Engineer: The target is a response regulator from Rhodobacterales, with this sequence: MTAKVLLLEDDKGVRFTFEMALRDAGYDVTAVASCSEAISALSGIETGILILDLKIGEEMSLPVADYAALMRPDIPVVYITGSRLFTGGELFGLSRNIRWVLHKPVNLPDLVSMVDYVTGQSVTAEAS

The starting minibinder is: MSFKEEIKKLVKEYKEAKKKGDVRRMIEVRKKILDVIREYIRDNGIGDDEVPALYLKVMELYSQ

Modelled complex:
């Protein structure tokens, strides 16, 4: 089973580029541009990994990670950030489902490798 | 204090912490907001299928 990726990124070019790289690597990707879209998707779509750009427009995507911690704590969360505000690992204190933080600039092979790593570690029920 | 008023107060605290760059306080206030939401859900019998709409209304307060 290929893990399903939910990607939140508001920049159209970046969103398209990340989405295509992950699909080329064999992932089933849902890419959204807003925090509200991400929360709606988490409510109705099977999701194996949540990838959040930390800044979405004028706000932060922290509410999406909070929602995941409240309702979907089983889903690993990865942040992508250009911000230096969270350099001390503070995001890991928000919830236990935050697994990794990628700092911009992010190259596409590193993005794919991180997704491979995070989703590969969550495989615990394969023996049936 | 009503659920909406309590959330608005905490969102104001969050925005003040964000303006100051006080990352620890931002996270602390976010946790308090989650606790308030959990209590509201419990106290009012809000079903899992209703929680997304409730949470999206709370998020509208952040966009100010």
């Amino acid at each position: 089973m290929t893990a399903k990726v939910l990607l939140l990124e508001d920049d159209k070019g970046v969103r398209f580029t990340f989405e295509m790289a992950l699909r080329d690597a064999g992932y089933d990707v849902t890419a959204v541009a807003s925090c509200s879209e991400a929360i709606s998707a988490l409510s109705g779509i099977e999701t194996g990994i949540l990838i959040l750009d930390l800044k979405i427009g004028e706000e932060m995507s922290l509410p999406v990670a909070d929602y995941a911690a409240l309702m979907r704590p089983d889903i690993p969360v990865v942040y992508i950030t250009g911000s230096r505000l969270f350099t001390g690992g503070e995001l890991f204190g928000l919830s236990r489902n935050i697994r990794w933080v990628l700092h911009k600039p992010v190259n596409l092979p590193d993005l794919v490798s991180m997704v491979d790593y995070v989703t590969g570690q969550s495989v615990t029920a394969e023996a049936s | 204090m009503s659920f909406k008023e309590e959330i608005k107060k905490l969102v104001k605290e969050y925005k003040e912490a964000k303006k100051k760059g006080d990352v620890r306080r931002m996270i602390e206030v976010r946790k308090k907001i989650l606790d308030v939401i959990r209590e509201y859900i419990r106290d009012n019998g809000i079903g899992d299928d209703e929680v997304p709409a409730l949470y999206l209304k709370v998020m509208e307060l952040y966009s100010q």

Analyst: Every structure and binding outcome here comes from computation, not measurement.

Engineer: True or false: changing the binder's lysine 31 to arginine weakens binding.

Analyst: False; predicted binding barely shifts. From helix 2, either side chain donates a hydrogen bond to the backbone of target Gly93, so they appear interchangeable. The parent, meaning the best design so far, keeps lysine.

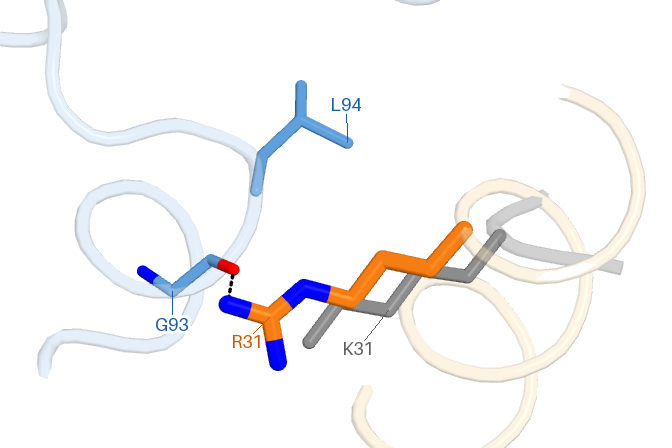
Lysine 31 to arginine near target Gly93 and Leu94, with the old side chain gray, the new one orange and target residues blue. Here and below, any dashes link polar atoms that lie close in one sampled model; the text counts only contacts that most of the models share.

Engineer: What is the net effect of isoleucine 27 to valine with leucine 56 to phenylalanine?

Analyst: A predicted loss in binding, so neither is kept. In the parent, Ile27 on helix 2 meets target Glu90 and Leu94, while Leu56 on helix 3 meets target Ser36 and Ile39. The mutant cannot be placed reliably on the target, leaving the cause unclear.

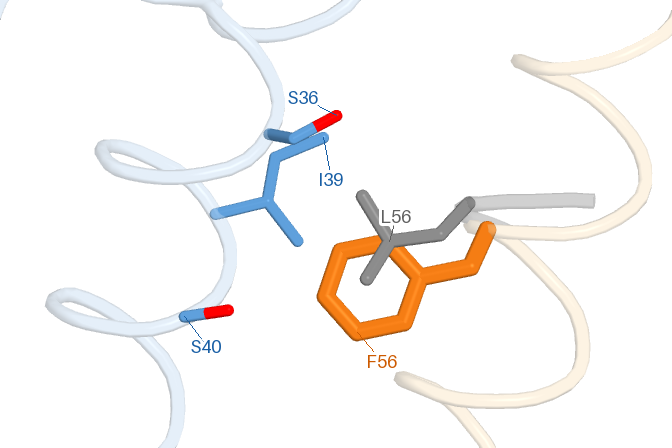
Leucine 56 to phenylalanine, with target Ser36, Ile39 and Ser40.

Engineer: Does leucine 56 to phenylalanine alone impair binding?

Analyst: No; modelled binding is left intact, and the parent stays. The ring covers target Ser36 and Ile39 as leucine does, and binder Tyr55 gains a hydrogen bond to target Asp66. That suggests the double mutant suffers from valine 27, alone or in combination.

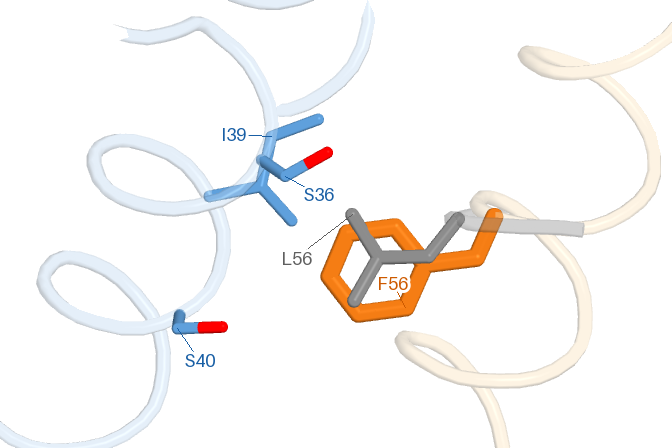
Leucine 56 to phenylalanine beside target Ser36, Ile39 and Ser40.

Engineer: True or false: methionine 59 to leucine makes a weaker binder.

Analyst: False; computed binding hardly moves. Both hydrophobic side chains reach from helix 3 to target Cys35, Ile39 and Pro63, so the sulfur seems dispensable. The parent retains methionine.

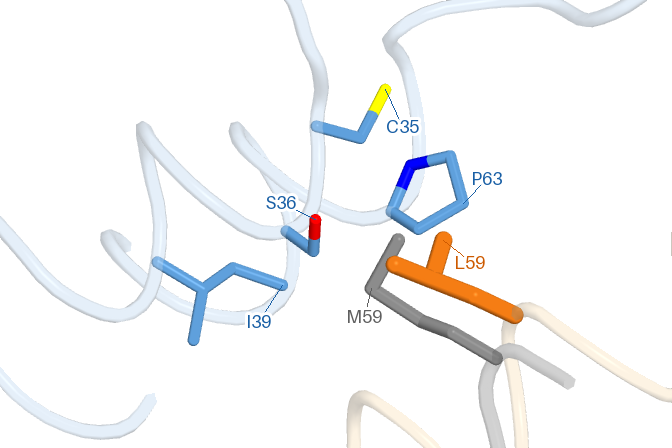
Methionine 59 to leucine, with target Cys35, Ile39 and Pro63.

Engineer: What is the net effect of leucine 34 to valine?

Analyst: A predicted gain in binding, and this mutant becomes the parent. Leucine on helix 2 touches target Asp66, whereas valine also meets target Leu70. Binder Ile27 additionally reaches target Gly93. The shorter side chain may let the helix settle more snugly.

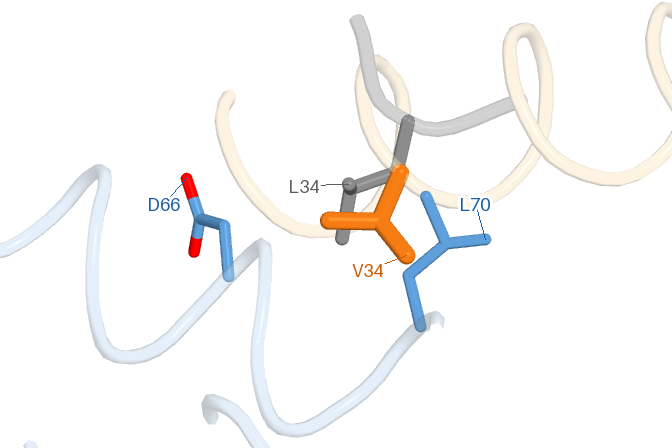
Leucine 34 to valine, with target Asp66 and Leu70.

Engineer: Does leucine 56 to phenylalanine impair binding in this parent?

Analyst: Yes, predicted binding is impaired, so leucine stays. Position 56 still meets target Ser36 and Ile39, but binder Met26 and Ile41 lose touch with target Met60 and Leu70, respectively. Binder Tyr55 also loses its hydrogen bond to the backbone of target Pro63. How well the bulkier ring fits apparently depends on the rest of the binder.

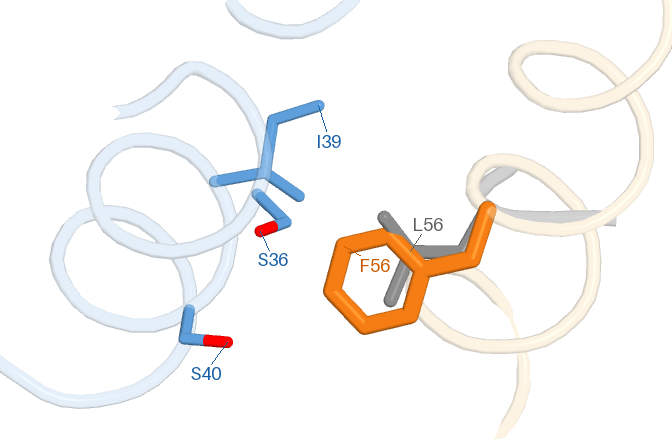
Leucine 56 to phenylalanine near target Ser36, Ile39 and Ser40.

Engineer: True or false: valine 23 to alanine with glutamate 50 to lysine weakens binding.

Analyst: False, binding is predicted to strengthen, and both replacements carry forward. Alanine on helix 2 keeps valine's contacts with target Leu85, Phe86 and Glu90. Binder Met26 now joins it against Leu85 and Phe86, although binder Lys31 loses its hydrogen bond to target Gly93. Position 50, on helix 3, has no lasting contact either way. Alanine may make room for methionine, but the charge reversal could also contribute.

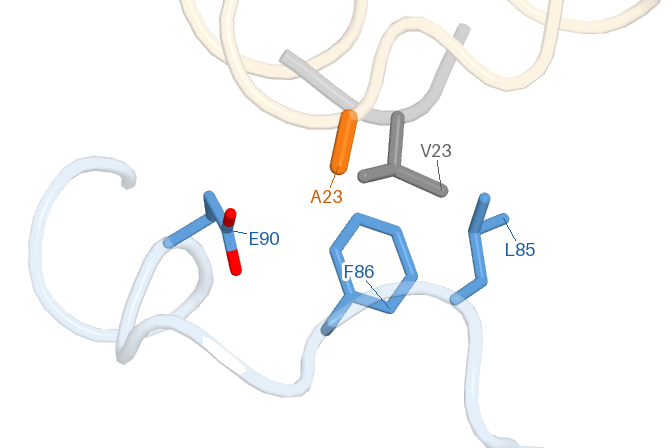
Valine 23 to alanine, with target Leu85, Phe86 and Glu90.

Engineer: What is the net effect of proline 52 to lysine?

Analyst: A gain in computed binding, giving a new parent. Proline on helix 3 touches target Ser43; lysine lies against target Ile39 and Tyr67 and hydrogen-bonds to Ser40. A long carbon chain with a polar tip plausibly suits this mixed surface. Binder Ile37 also takes over from Arg38 and Ile41 against target Leu70, and binder Tyr55 switches its hydrogen bond from target Pro63 to Asp66.

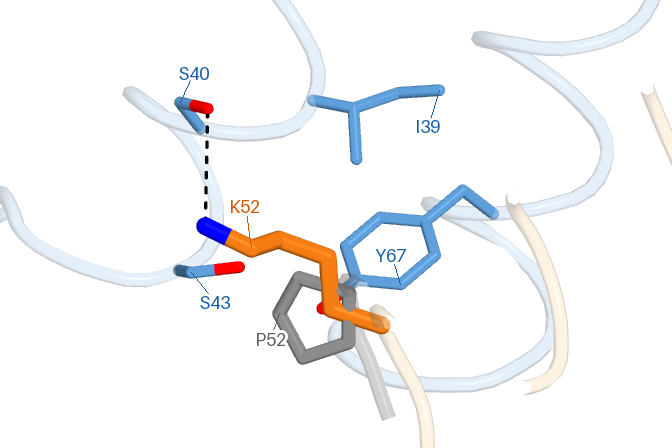
Proline 52 to lysine, with target Ile39, Ser40, Ser43 and Tyr67.

Engineer: Does isoleucine 33 to valine impair binding?

Analyst: No, it improves predicted binding and is kept. Neither residue consistently touches the target, yet binder Ile27 gains contact with target Leu62, and binder Arg38 hydrogen-bonds to the backbone of target Ala69. The effect is presumably indirect, perhaps a small adjustment of helix 2, which carries all these binder positions.

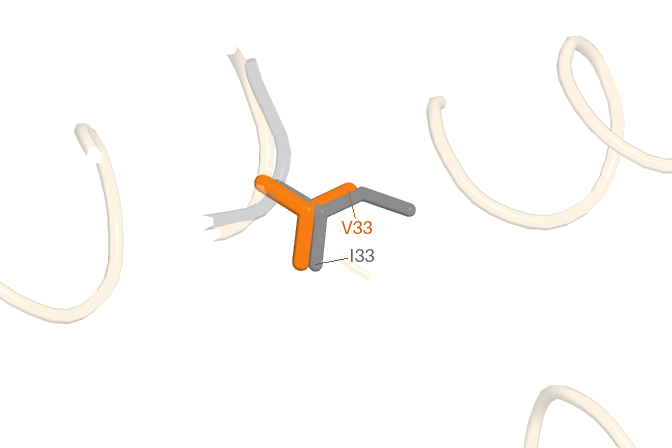
Isoleucine 33 to valine, with no target residue near enough to show.

Engineer: True or false: isoleucine 37 to tryptophan makes a weaker binder.

Analyst: True, far weaker in the prediction, so isoleucine stays. Either residue meets target Leu70 from helix 2, but binder Arg38 loses its bond to target Ala69 and binder Tyr55 leaves Leu70. Binder Lys52 shifts its hydrogen bond from target Ser40 to Ser43. Despite some new contacts, such as binder Ile41 with target Leu70, the large ring probably disturbs the fit.

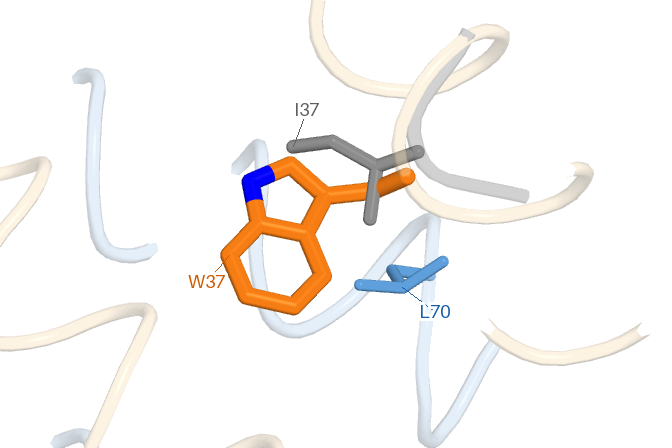
Isoleucine 37 to tryptophan, with target Leu70.

Engineer: What is the net effect of glycine 21 to serine with arginine 38 to glutamate?

Analyst: A large predicted loss in binding, and both are dropped. Position 21, in a loop, only grazes target Leu85 before and after. Glutamate 38 rests against target Leu70 but cannot donate arginine's hydrogen bond to the Ala69 backbone. That is a plausible cause, though losing a flexible loop glycine could matter too.

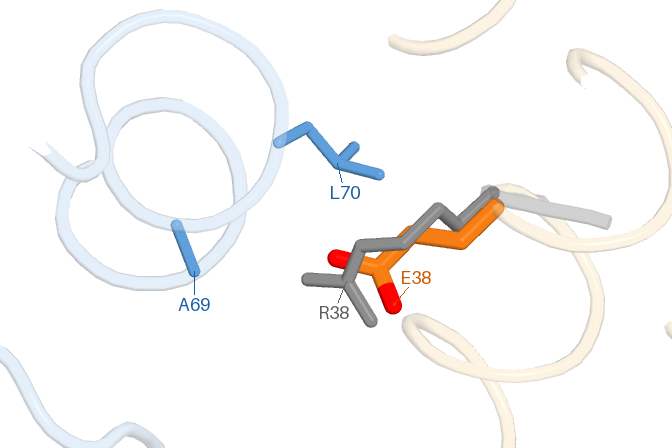
Arginine 38 to glutamate, with target Ala69 and Leu70.

Engineer: Does methionine 26 to isoleucine impair binding?

Analyst: Yes, modelled binding is severely impaired, so methionine stays. From helix 2 it spans target Leu85 and Phe86, while isoleucine reaches only Phe86. Binder Leu56 gains target Ile39, but binder Ile27 leaves target Leu62, and the hydrogen bonds to target Ala69 and Ser40 disappear. This hydrophobic loop seems to suit a long, flexible side chain better than one branched near the backbone.

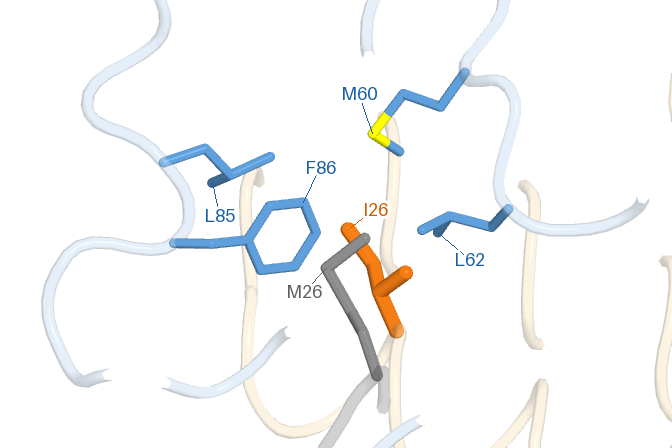
Methionine 26 to isoleucine, with target Met60, Leu62, Leu85 and Phe86.

Engineer: True or false: returning lysine 52 to proline weakens binding.

Analyst: True, binding is expected to weaken, and lysine stays. Proline merely brushes target Ser43 and Tyr67, giving up the contact with Ile39 and the hydrogen bond to Ser40. This supports the idea that position 52 needs reach.

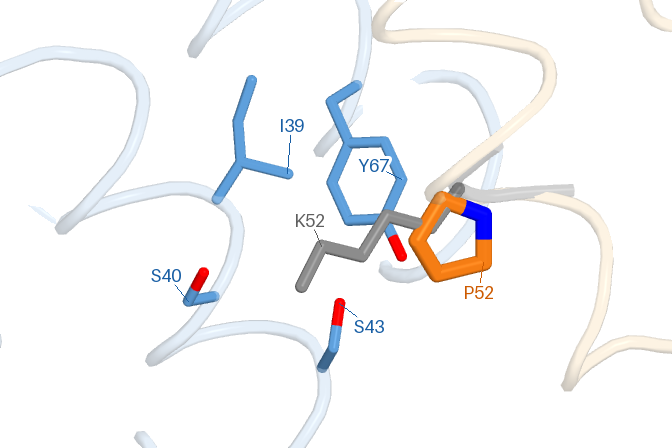
Lysine 52 to proline, with target Ile39, Ser40, Ser43 and Tyr67.

Engineer: What is the net effect of tyrosine 55 to histidine?

Analyst: No net effect on predicted binding, so the parent stands. Tyrosine on helix 3 touches target Ile39, Pro63, Asp66, Tyr67 and Leu70, hydrogen-bonding to Asp66. Histidine stays against Asp66 and Tyr67 and bonds to the Pro63 backbone instead. Binder Arg38 and Ile41 pick up target Leu70, while binder Ile27 loses target Leu62 and binder Lys52 its bond to target Ser40. These exchanges may roughly cancel.

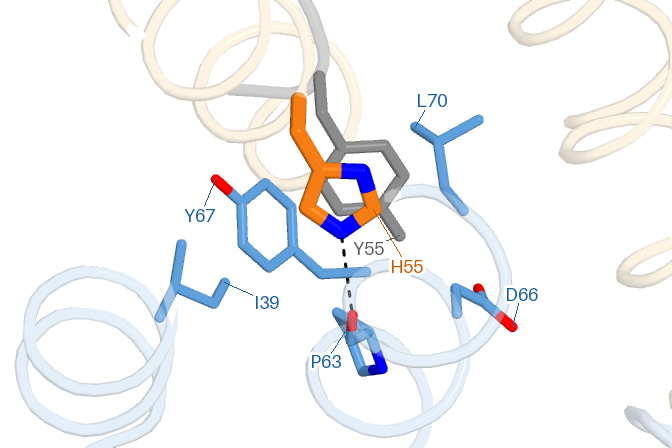
Tyrosine 55 to histidine, with target Ile39, Pro63, Asp66, Tyr67 and Leu70.

Engineer: Does tyrosine 55 to histidine with leucine 56 to phenylalanine impair binding?

Analyst: No, it improves computed binding, and both carry forward. Histidine makes the same contacts as it does alone. The parent's Leu56 has no persistent contact, whereas phenylalanine reaches target Ser36 and Ile39. Since histidine alone is neutral, and phenylalanine beside tyrosine brings no gain in earlier parents, the smaller ring at 55 may let the larger one at 56 fit.

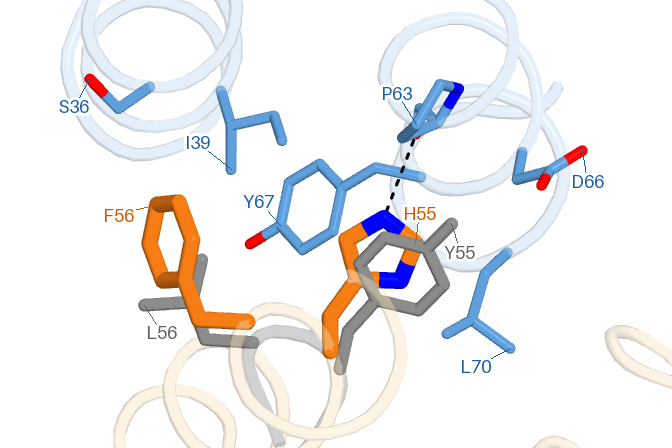
Tyrosine 55 to histidine and leucine 56 to phenylalanine, with target Ser36, Ile39, Pro63, Asp66 and Tyr67.

Engineer: True or false: lysine 52 to proline with histidine 55 to tyrosine makes a weaker binder.

Analyst: True, it is predicted to be weaker, and neither is kept. Proline loses target Ile39 and only skims Ser43 and Tyr67. Tyrosine retains histidine's contacts, also reaches target Ile39 and hydrogen-bonds to Asp66, so extra contacts do not guarantee a better design. Proline's earlier result makes it a suspect, but this mutant cannot separate the replacements.

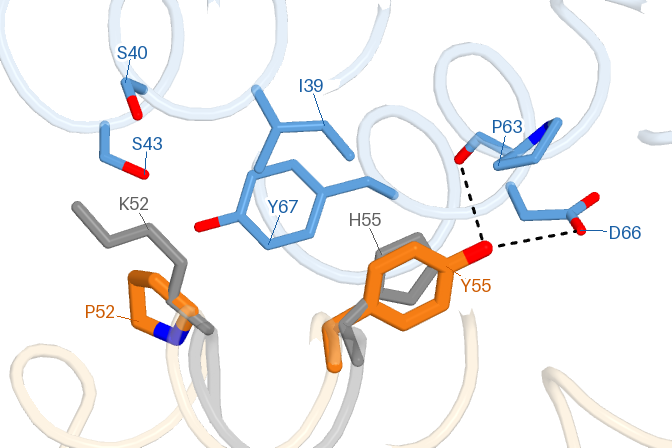
Lysine 52 to proline and histidine 55 to tyrosine, with target Ile39, Ser43, Pro63, Asp66 and Tyr67.

Engineer: What is the net effect of histidine 55 to alanine?

Analyst: A large loss in predicted binding, so histidine stays. Alanine touches only target Tyr67, losing Asp66 and the hydrogen bond to the Pro63 backbone. Binder Lys52 gains a bond to target Ser43, but a methyl group probably leaves too much of the ring's space empty.

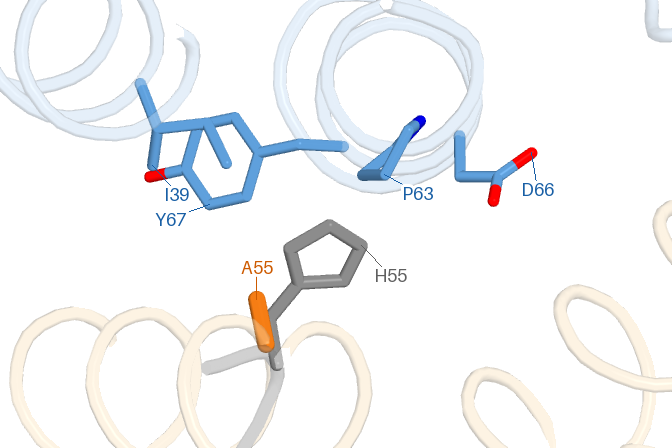
Histidine 55 to alanine, with target Ile39, Pro63, Asp66 and Tyr67.

Engineer: Which design is best overall?

Analyst: The current parent, which has a confidently modelled interface and is predicted to bind far better than the start. It carries valine 23 to alanine, isoleucine 33 to valine, leucine 34 to valine, glutamate 50 to lysine, proline 52 to lysine, tyrosine 55 to histidine and leucine 56 to phenylalanine.

Its sequence is: MSFKEEIKKLVKEYKEAKKKGDARRMIEVRKKVVDVIREYIRDNGIGDDKVKALHFKVMELYSQ

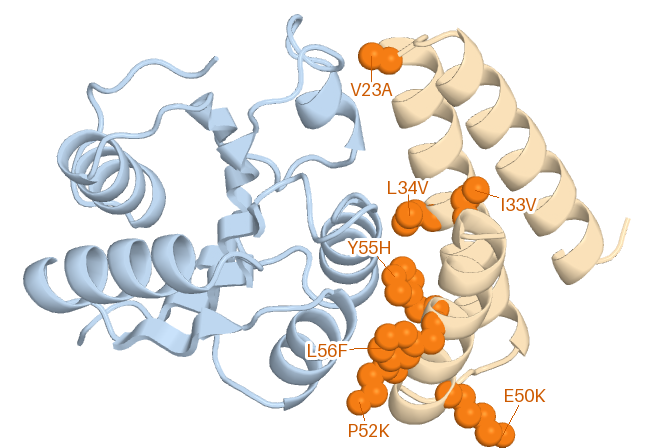
The final complex, with the target pale blue, the binder pale orange and side chains that differ from the start as orange spheres.

Engineer: What does this target want from a binder?

Analyst: The predictions favor two helices with closely fitted, largely hydrophobic contacts and a few polar links. On binder helix 2, small Ala23 and flexible Met26 cover target Leu85 and Phe86, and Ile27 lies against target Glu90 and Leu94. Compact Val34 and moderately sized Ile37 meet target Leu70, with Val33 apparently helping indirectly. Binder Arg38 donates a hydrogen bond to the backbone of target Ala69, and binder Arg30, never varied, forms a salt bridge with target Asp66.

On helix 3, they favor a long lysine at 52 against target Ile39 and Tyr67, and a hydrogen-bonding ring at 55, best as histidine paired with phenylalanine at 56. Methionine or leucine serves at 59. Binder Asp48 and Val51 touch target Met71, though alternatives are untested.

The predictions argue against isoleucine at 26, tryptophan at 37, proline at 52 and alanine at 55, and phenylalanine at 56 brings no benefit beside Tyr55. Valine at 27, serine at 21 and glutamate at 38 deserve caution, although each appears only alongside another replacement.